Designing a nanobody against prophage P2a protein 33

The target is prophage P2a protein 33 from Bacilli, or possibly one domain of it: MRAQKKPVVIEYEVFQDTVTCFNALQDKLRLDPLRVSYHDPDHPILKIETLEGTMTANIGDYIIKGVRGELYPCKPDIFKQTYDLLD

The starting nanobody, numbered sequentially along its chain, is: EVQLLESGGGEVQPGGSLRLSCAASGFTGSTIAESWYRQAPGKQREWVSTIFWNGGTDYAESVKGRFTISRDNAKNTLYLQMSSLRAEDTAVYYCAARASRAGSDPLRTYWGQGTLVTVKP

Folding the sequences together gives this model.
Amino acid sequence: MRAQKKPVVIEYEVFQDTVTCFNALQDKLRLDPLRVSYHDPDHPILKIETLEGTMTANIGDYIIKGVRGELYPCKPDIFKQTYDLLD
Amino acid sequence: EVQLLESGGGEVQPGGSLRLSCAASGFTGSTIAESWYRQAPGKQREWVSTIFWNGGTDYAESVKGRFTISRDNAKNTLYLQMSSLRAEDTAVYYCAARASRAGSDPLRTYWGQGTLVTVKP
Repeated sequence: MRAQKKPVVIEYEVFQDTVTCFNALQDKLRLDPLRVSYHDPDHPILKIETLEGTMTANIGDYIIKGVRGELYPCKPDIFKQTYDLLD
Repeated sequence: EVQLLESGGGEVQPGGSLRLSCAASGFTGSTIAESWYRQAPGKQREWVSTIFWNGGTDYAESVKGRFTISRDNAKNTLYLQMSSLRAEDTAVYYCAARASRAGSDPLRTYWGQGTLVTVKP
């Protein structure tokens, strides 16, 4: 048996450790900026709390806000294969 | 030119307190985070604490409740208040700033030269 997934529109940001990105994460996706780890100063990591636990994103990963407001990281190549940009 | 200069290190007895300072100069762009790291002789550099541009803070588990990071924006100075010091806190302490200068400039981490903290056995 086969099915086709209904199309949905999501919001996203690309993780970069810049003030512009942190403002966008806070204002548009409501992420707490305190979730960035600088344990390795050359490879900051964004920590995202999900129902299944803490996920992490590296610089360049896409942070997706799903239709129920859930946040997930997504690798750039997977995002490009999965979504069309509307803007 | 960007410069970070630490001060306030010295010798202290166990249980004692010290306040480290990091004076910043020459920054012309946005600074997103400022951090303290430490390195004991023969060991890898260890992250201690970070303060973000919006005032948020984070700490390594080993220093939570004993160390406090803060910033005086008027003096452009980062602080680390250390209390309940232990022998394992002995290290050279470095401040660092993560910043992009402007526009499309790449992010860079700027480092101080370090200040020595010695906690006597």

All structures and outcomes here are computed predictions, and none has been measured.

1. The binder's F52, in CDR2, rests against target L34, V36 and Y38. What does F52R do? Predicted affinity stays about level, and the starting design remains the parent sequence. Arginine lies against target P33 and L34 and hydrogen-bonds to the backbone of P33, L34 and V36, which may compensate for the lost aromatic packing.

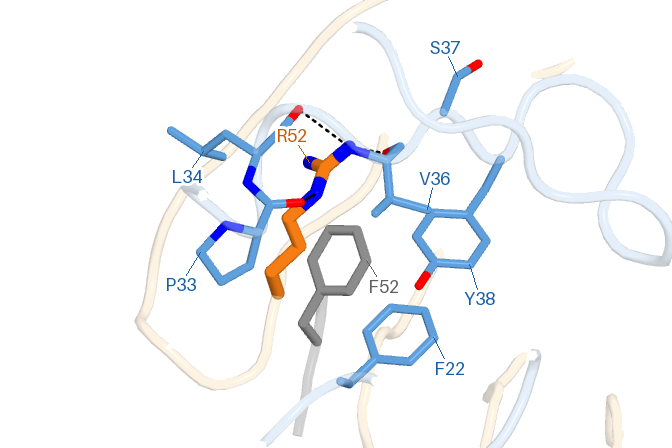
F52R is shown near target P33, L34, V36 and Y38, with the old side chain gray, the new one orange and target residues blue. Each close-up shows one of several predicted models, with close polar atoms joined by dashes; the text goes by what most predictions agree on, which may be fewer bonds.

2. In CDR2, N54 only grazes target Q26 and P33, and D58 grazes target L34. How do N54D and D58E fare together? They bring a large predicted gain, and both enter the parent sequence. The pose shifts, with D54 forming a salt bridge to target R35 and E58 to target K47. Binder F52 now leans on R35, while binder I32 and R98 meet target Y38. The added charge and glutamate's longer reach probably suit these basic target residues, though neither edit can be credited alone.

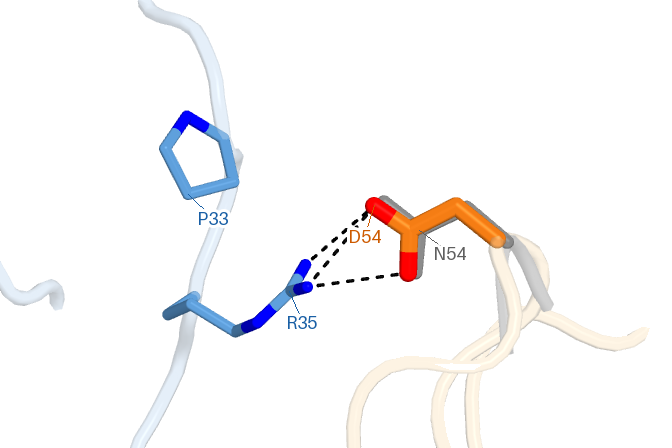
N54D is shown beside target P33 and R35, with the old binder laid onto the new pose.

3. I32, in CDR1, sits against target F22 and Y38, while D54 pairs with target R35. What follows from I32V with D54Q? Predicted affinity falls sharply. Valine retains F22 but not Y38, and glutamine hydrogen-bonds to target Q26 instead of pairing with R35. Reduced packing and the missing charge could both contribute.

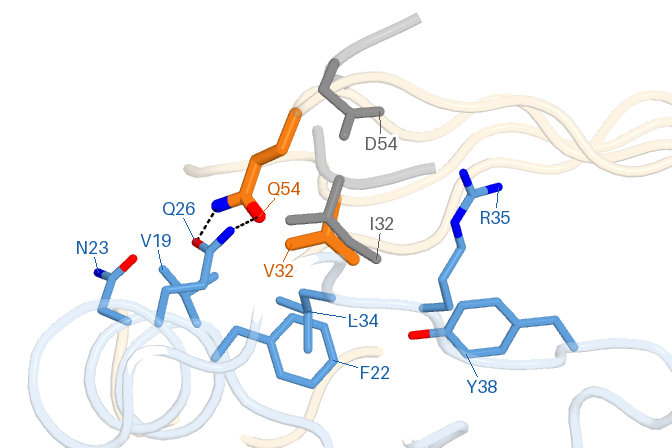
I32V and D54Q are shown with target F22, Q26, R35 and Y38.

4. In CDR3, D105 hydrogen-bonds to target V19 and T20, and L107 covers target D17, T18, V19 and F22. How does the calculation treat D105W with L107N? It disfavors the pair. Tryptophan merely brushes T18, while asparagine gains hydrogen bonds to D17 but gives up V19 and F22. The new polar contacts apparently cannot repay what is lost.

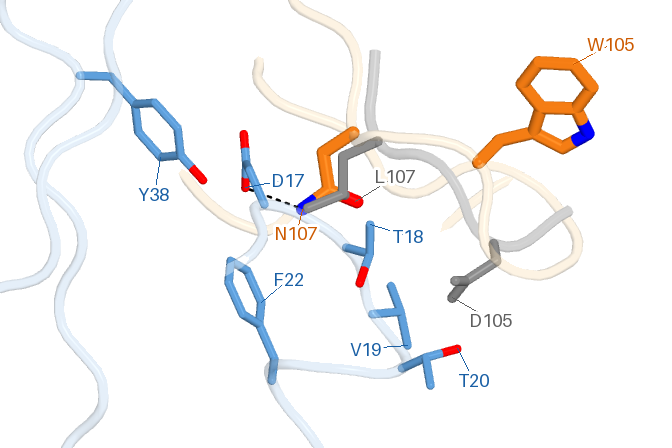
D105W and L107N are shown along target D17 to T20 and F22.

5. G56, in CDR2, scarcely reaches target R35. What is the effect of G56L? The edit is predicted to destabilize the complex greatly. Leucine does settle against R35, so the contacts do not explain the result. Glycine can adopt backbone angles that strain other residues, and this loop may need that freedom.

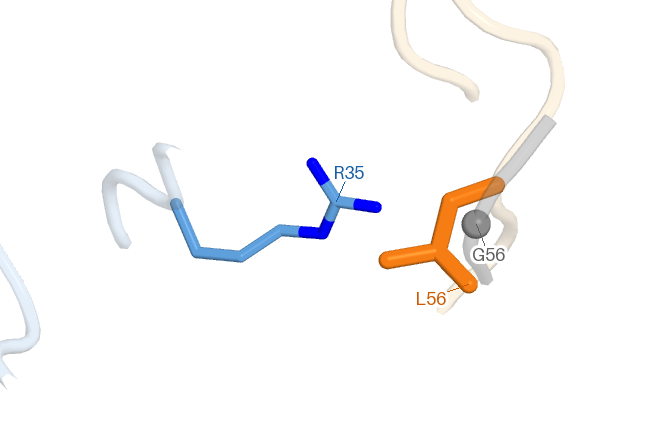
G56L is shown next to target R35.

6. A33, in CDR1, touches target Y38, and G56 lies at the edge of target R35. What happens with A33G and G56A? The result is a large predicted loss. G33 has no stable target contact, and A56 still only skims R35. Removing a methyl group from beside Y38 may be costly, as may restricting the backbone at 56, but this step cannot separate them.

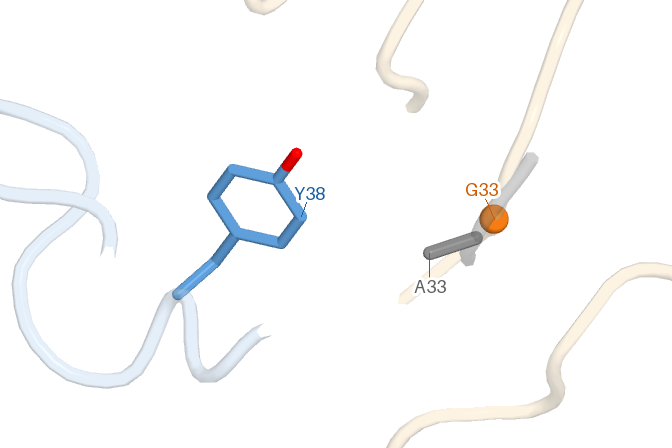
A33G is shown next to target Y38.

7. F52 lies against target R35 and V36, and D54 makes its salt bridge to R35. Where do F52L and D54G lead? They are strongly disfavored by the calculation. Leucine contacts target L34 and Y38 instead, and glycine makes no lasting contact. Neither position now holds R35, a plausible cause of the loss.

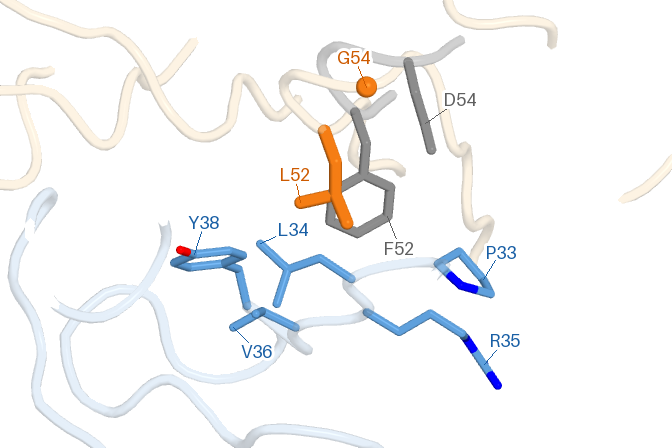
F52L and D54G are shown with target L34, R35, V36 and Y38.

8. R98, in CDR3, forms a salt bridge with target D17, leans on Y38 and hydrogen-bonds to the P41 backbone. L107 covers target D17 to V19 and F22. What comes of R98T with L107N? Predicted affinity falls. Threonine keeps only Y38, and asparagine again trades V19 and F22 for hydrogen bonds to D17. Neutral polar groups seem a poor replacement for the combined charge pairing and hydrophobic cover.

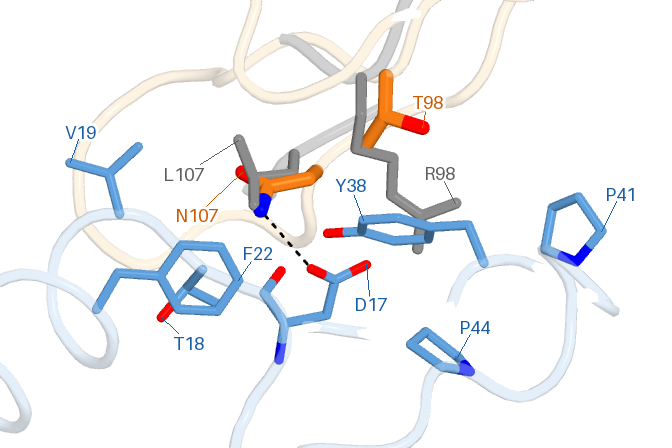
R98T and L107N are shown with target D17, T18, F22, Y38 and P41.

9. The binder's I32 contacts target F22 and Y38. What does I32Y change? It is predicted to boost binding and joins the parent sequence. Tyrosine keeps those partners, extends to target L34 and V36, and hydrogen-bonds to their backbone. The site probably suits a ring that spans hydrophobic side chains while delivering a hydroxyl to exposed main chain.

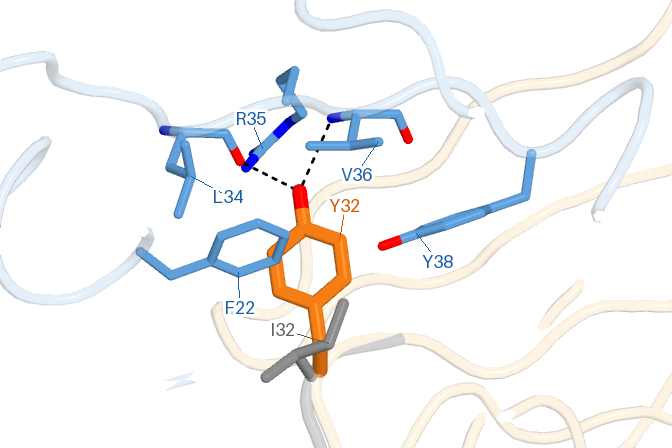
I32Y is shown among target F22, L34, V36 and Y38.

10. The binder's E58 pairs with target K47. How does E58Y compare? It is predicted to diminish binding markedly. Tyrosine lies against target R35 and hydrogen-bonds to it, but the K47 salt bridge is gone, and CDR3 rearranges its bonds to target V19 and T20. This single edit suggests that an acid reaching K47 is worth more than extra contact with R35.

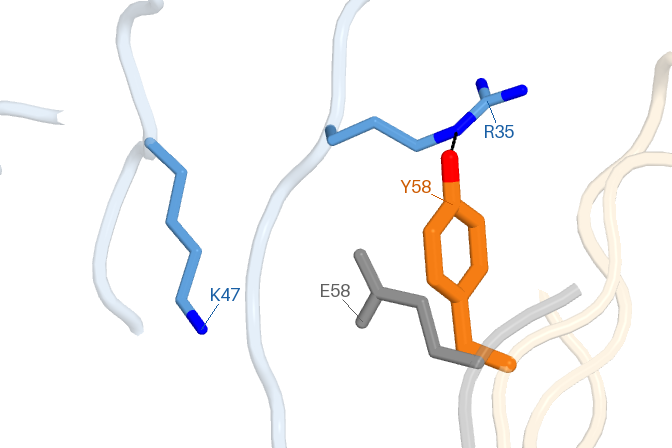
E58Y is shown with target R35 and K47.

11. G56 brushes target R35, while D105 nestles against target T18 and T20 and hydrogen-bonds to V19 and T20. What do G56Q and D105Y yield? Predicted affinity drops steeply. Glutamine rests on R35, and tyrosine only skims T18 and V19. The lost hydrogen bonds probably add to the cost of replacing glycine.

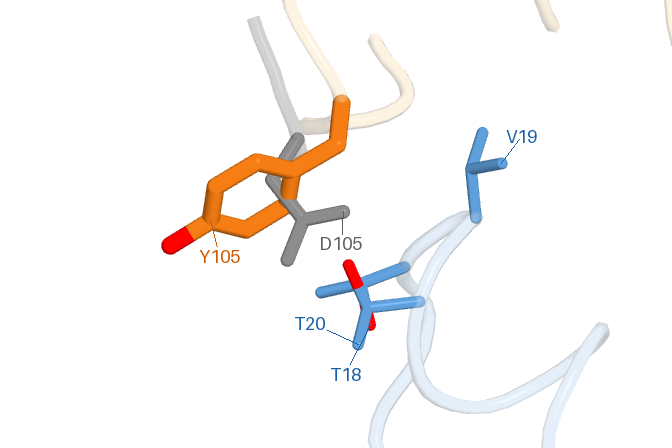
D105Y is shown with target T18, V19 and T20.

12. F52 leans on target R35, and R98 engages target D17, Y38 and P41. What if F52L and R98L are made together? The calculation heavily disfavors them. It finds no reliable binding arrangement, so new contacts cannot be described. Leucine cannot supply arginine's salt bridge or side-chain hydrogen bond, which may matter, as may the missing ring at 52.

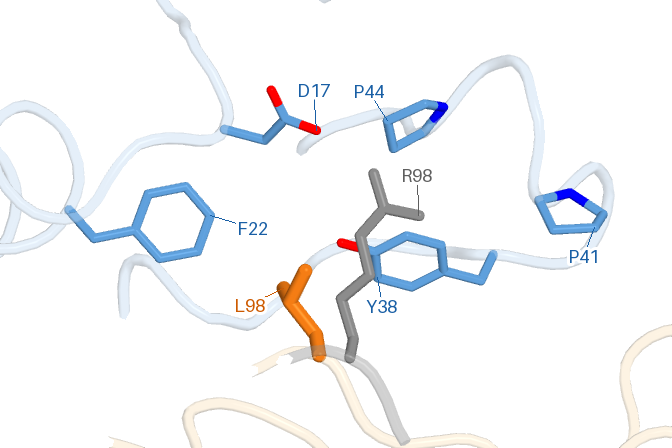
R98L is shown with target D17, Y38 and P41.

13. In CDR3, R98 pairs with target D17, and S100 has only a glancing contact with target V19. What results from R98D with S100F? There is a large predicted loss. The binder's placement is too uncertain to read contacts from. An acid at 98 could repel D17, although the bulk added at 100 might also interfere.

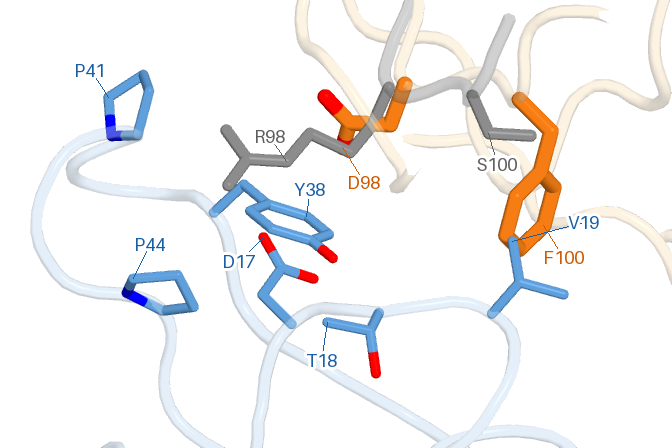
R98D and S100F are shown near target D17, V19 and Y38, with the variant laid onto the earlier design's pose.

14. E58 holds target K47, while L107 covers target D17, T18 and F22 and shares a backbone hydrogen bond with D17. How do E58T and L107V perform? They are predicted to destabilize the complex severely. Threonine touches target L34 instead of K47, and valine keeps only the packing against D17 and T18. Binder Y32 also loses its hydrogen bonds, so the shorter side chains may unsettle the wider interface.

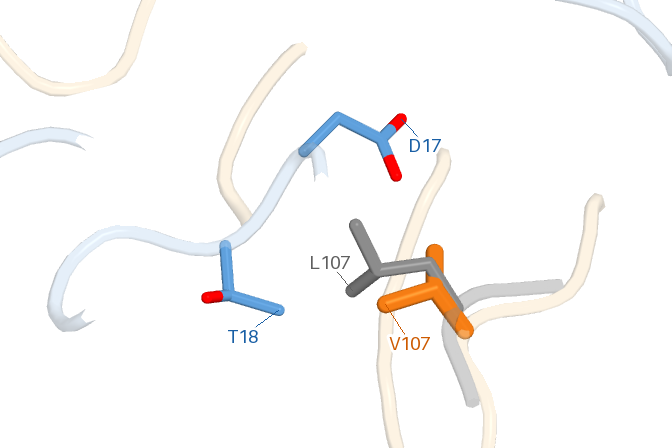
L107V is shown by target D17 and T18, with the old binder laid onto the new pose.

15. Y32 spans target F22, L34, V36 and Y38 and bonds to the backbone there. What does Y32V do? Predicted affinity falls. Valine reaches only F22, and binder G103 replaces D105 in bonding to target V19. In keeping with step 9, a short aliphatic residue appears to lack the reach and hydroxyl this site rewards.

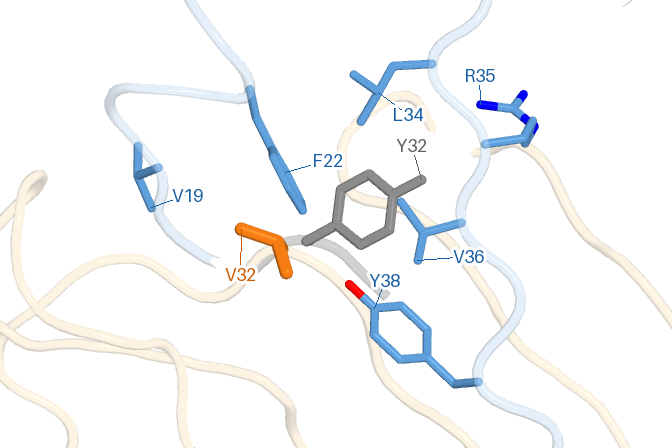
Y32V is shown among target F22, L34, V36 and Y38.

16. D105 fits against target T18 and T20, hydrogen-bonding to the V19 and T20 backbone and the T20 side chain. What is the outcome of D105H? The edit is disfavored by the calculation. Histidine makes only faint contact with target D17 and T18. Aspartate's compact carboxylate probably suits the start of the target helix at V19, where backbone amides tend to be exposed, in a way that histidine, tyrosine and tryptophan do not.

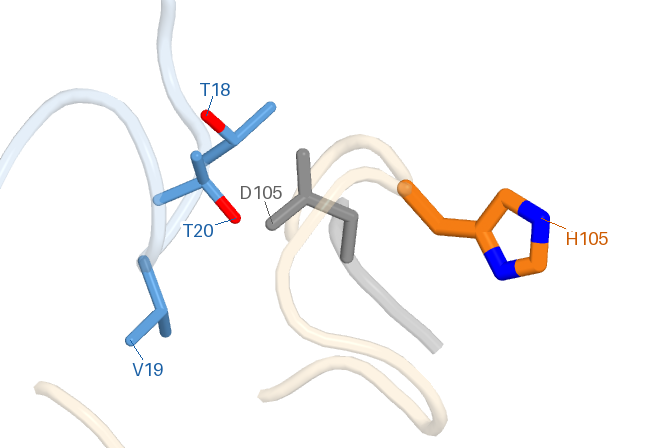
D105H is shown with target T18, V19 and T20.

17. W53, in CDR2, lightly touches target Q26 and L34. How does W53F fare? Predicted affinity is essentially unchanged, and the parent sequence keeps tryptophan. Phenylalanine makes the same marginal contacts, suggesting that the larger ring adds little.

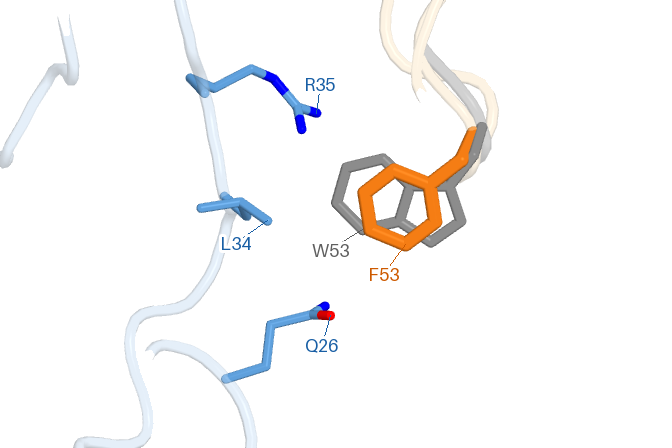
W53F is shown near target Q26, L34 and R35.

The best design overall carries I32Y, N54D and D58E, and shows a large predicted gain over the start with a confidently modelled interface: EVQLLESGGGEVQPGGSLRLSCAASGFTGSTYAESWYRQAPGKQREWVSTIFWDGGTEYAESVKGRFTISRDNAKNTLYLQMSSLRAEDTAVYYCAARASRAGSDPLRTYWGQGTLVTVKP

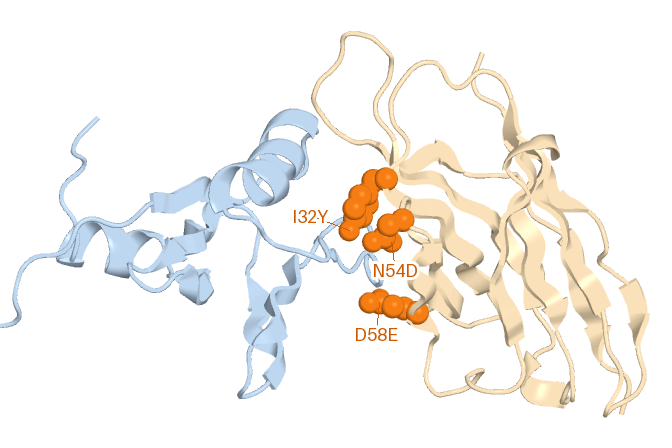
The final complex is shown with the target pale blue, the binder pale orange and the side chains from I32Y, N54D and D58E as orange spheres.

Against this target, the predictions favor a binder that combines matched charges with aromatic packing. They favor acids at binder positions 54 and 58, facing target R35 and K47, and tyrosine at 32 to cover target F22, L34, V36 and Y38 while bonding to the backbone. In CDR3 they favor aspartate at 105 for target V19 and T20, arginine at 98 for target D17, and leucine at 107 for target T18 and F22. Single edits support the choices at 32, 58 and 105, whereas those at 54, 98 and 107 rest on combined edits. The binder's framework also contacts the target, with Y37 at target Y38 and P41, W47 at target H39 and W111 at target P41, but none of these is varied.

The predictions argue against removing those charges, shrinking residue 32, placing a ring at 105 or replacing glycine at 56, even when the replacement adds contact. They tolerate phenylalanine at 53 and, at least in the starting design, arginine at 52.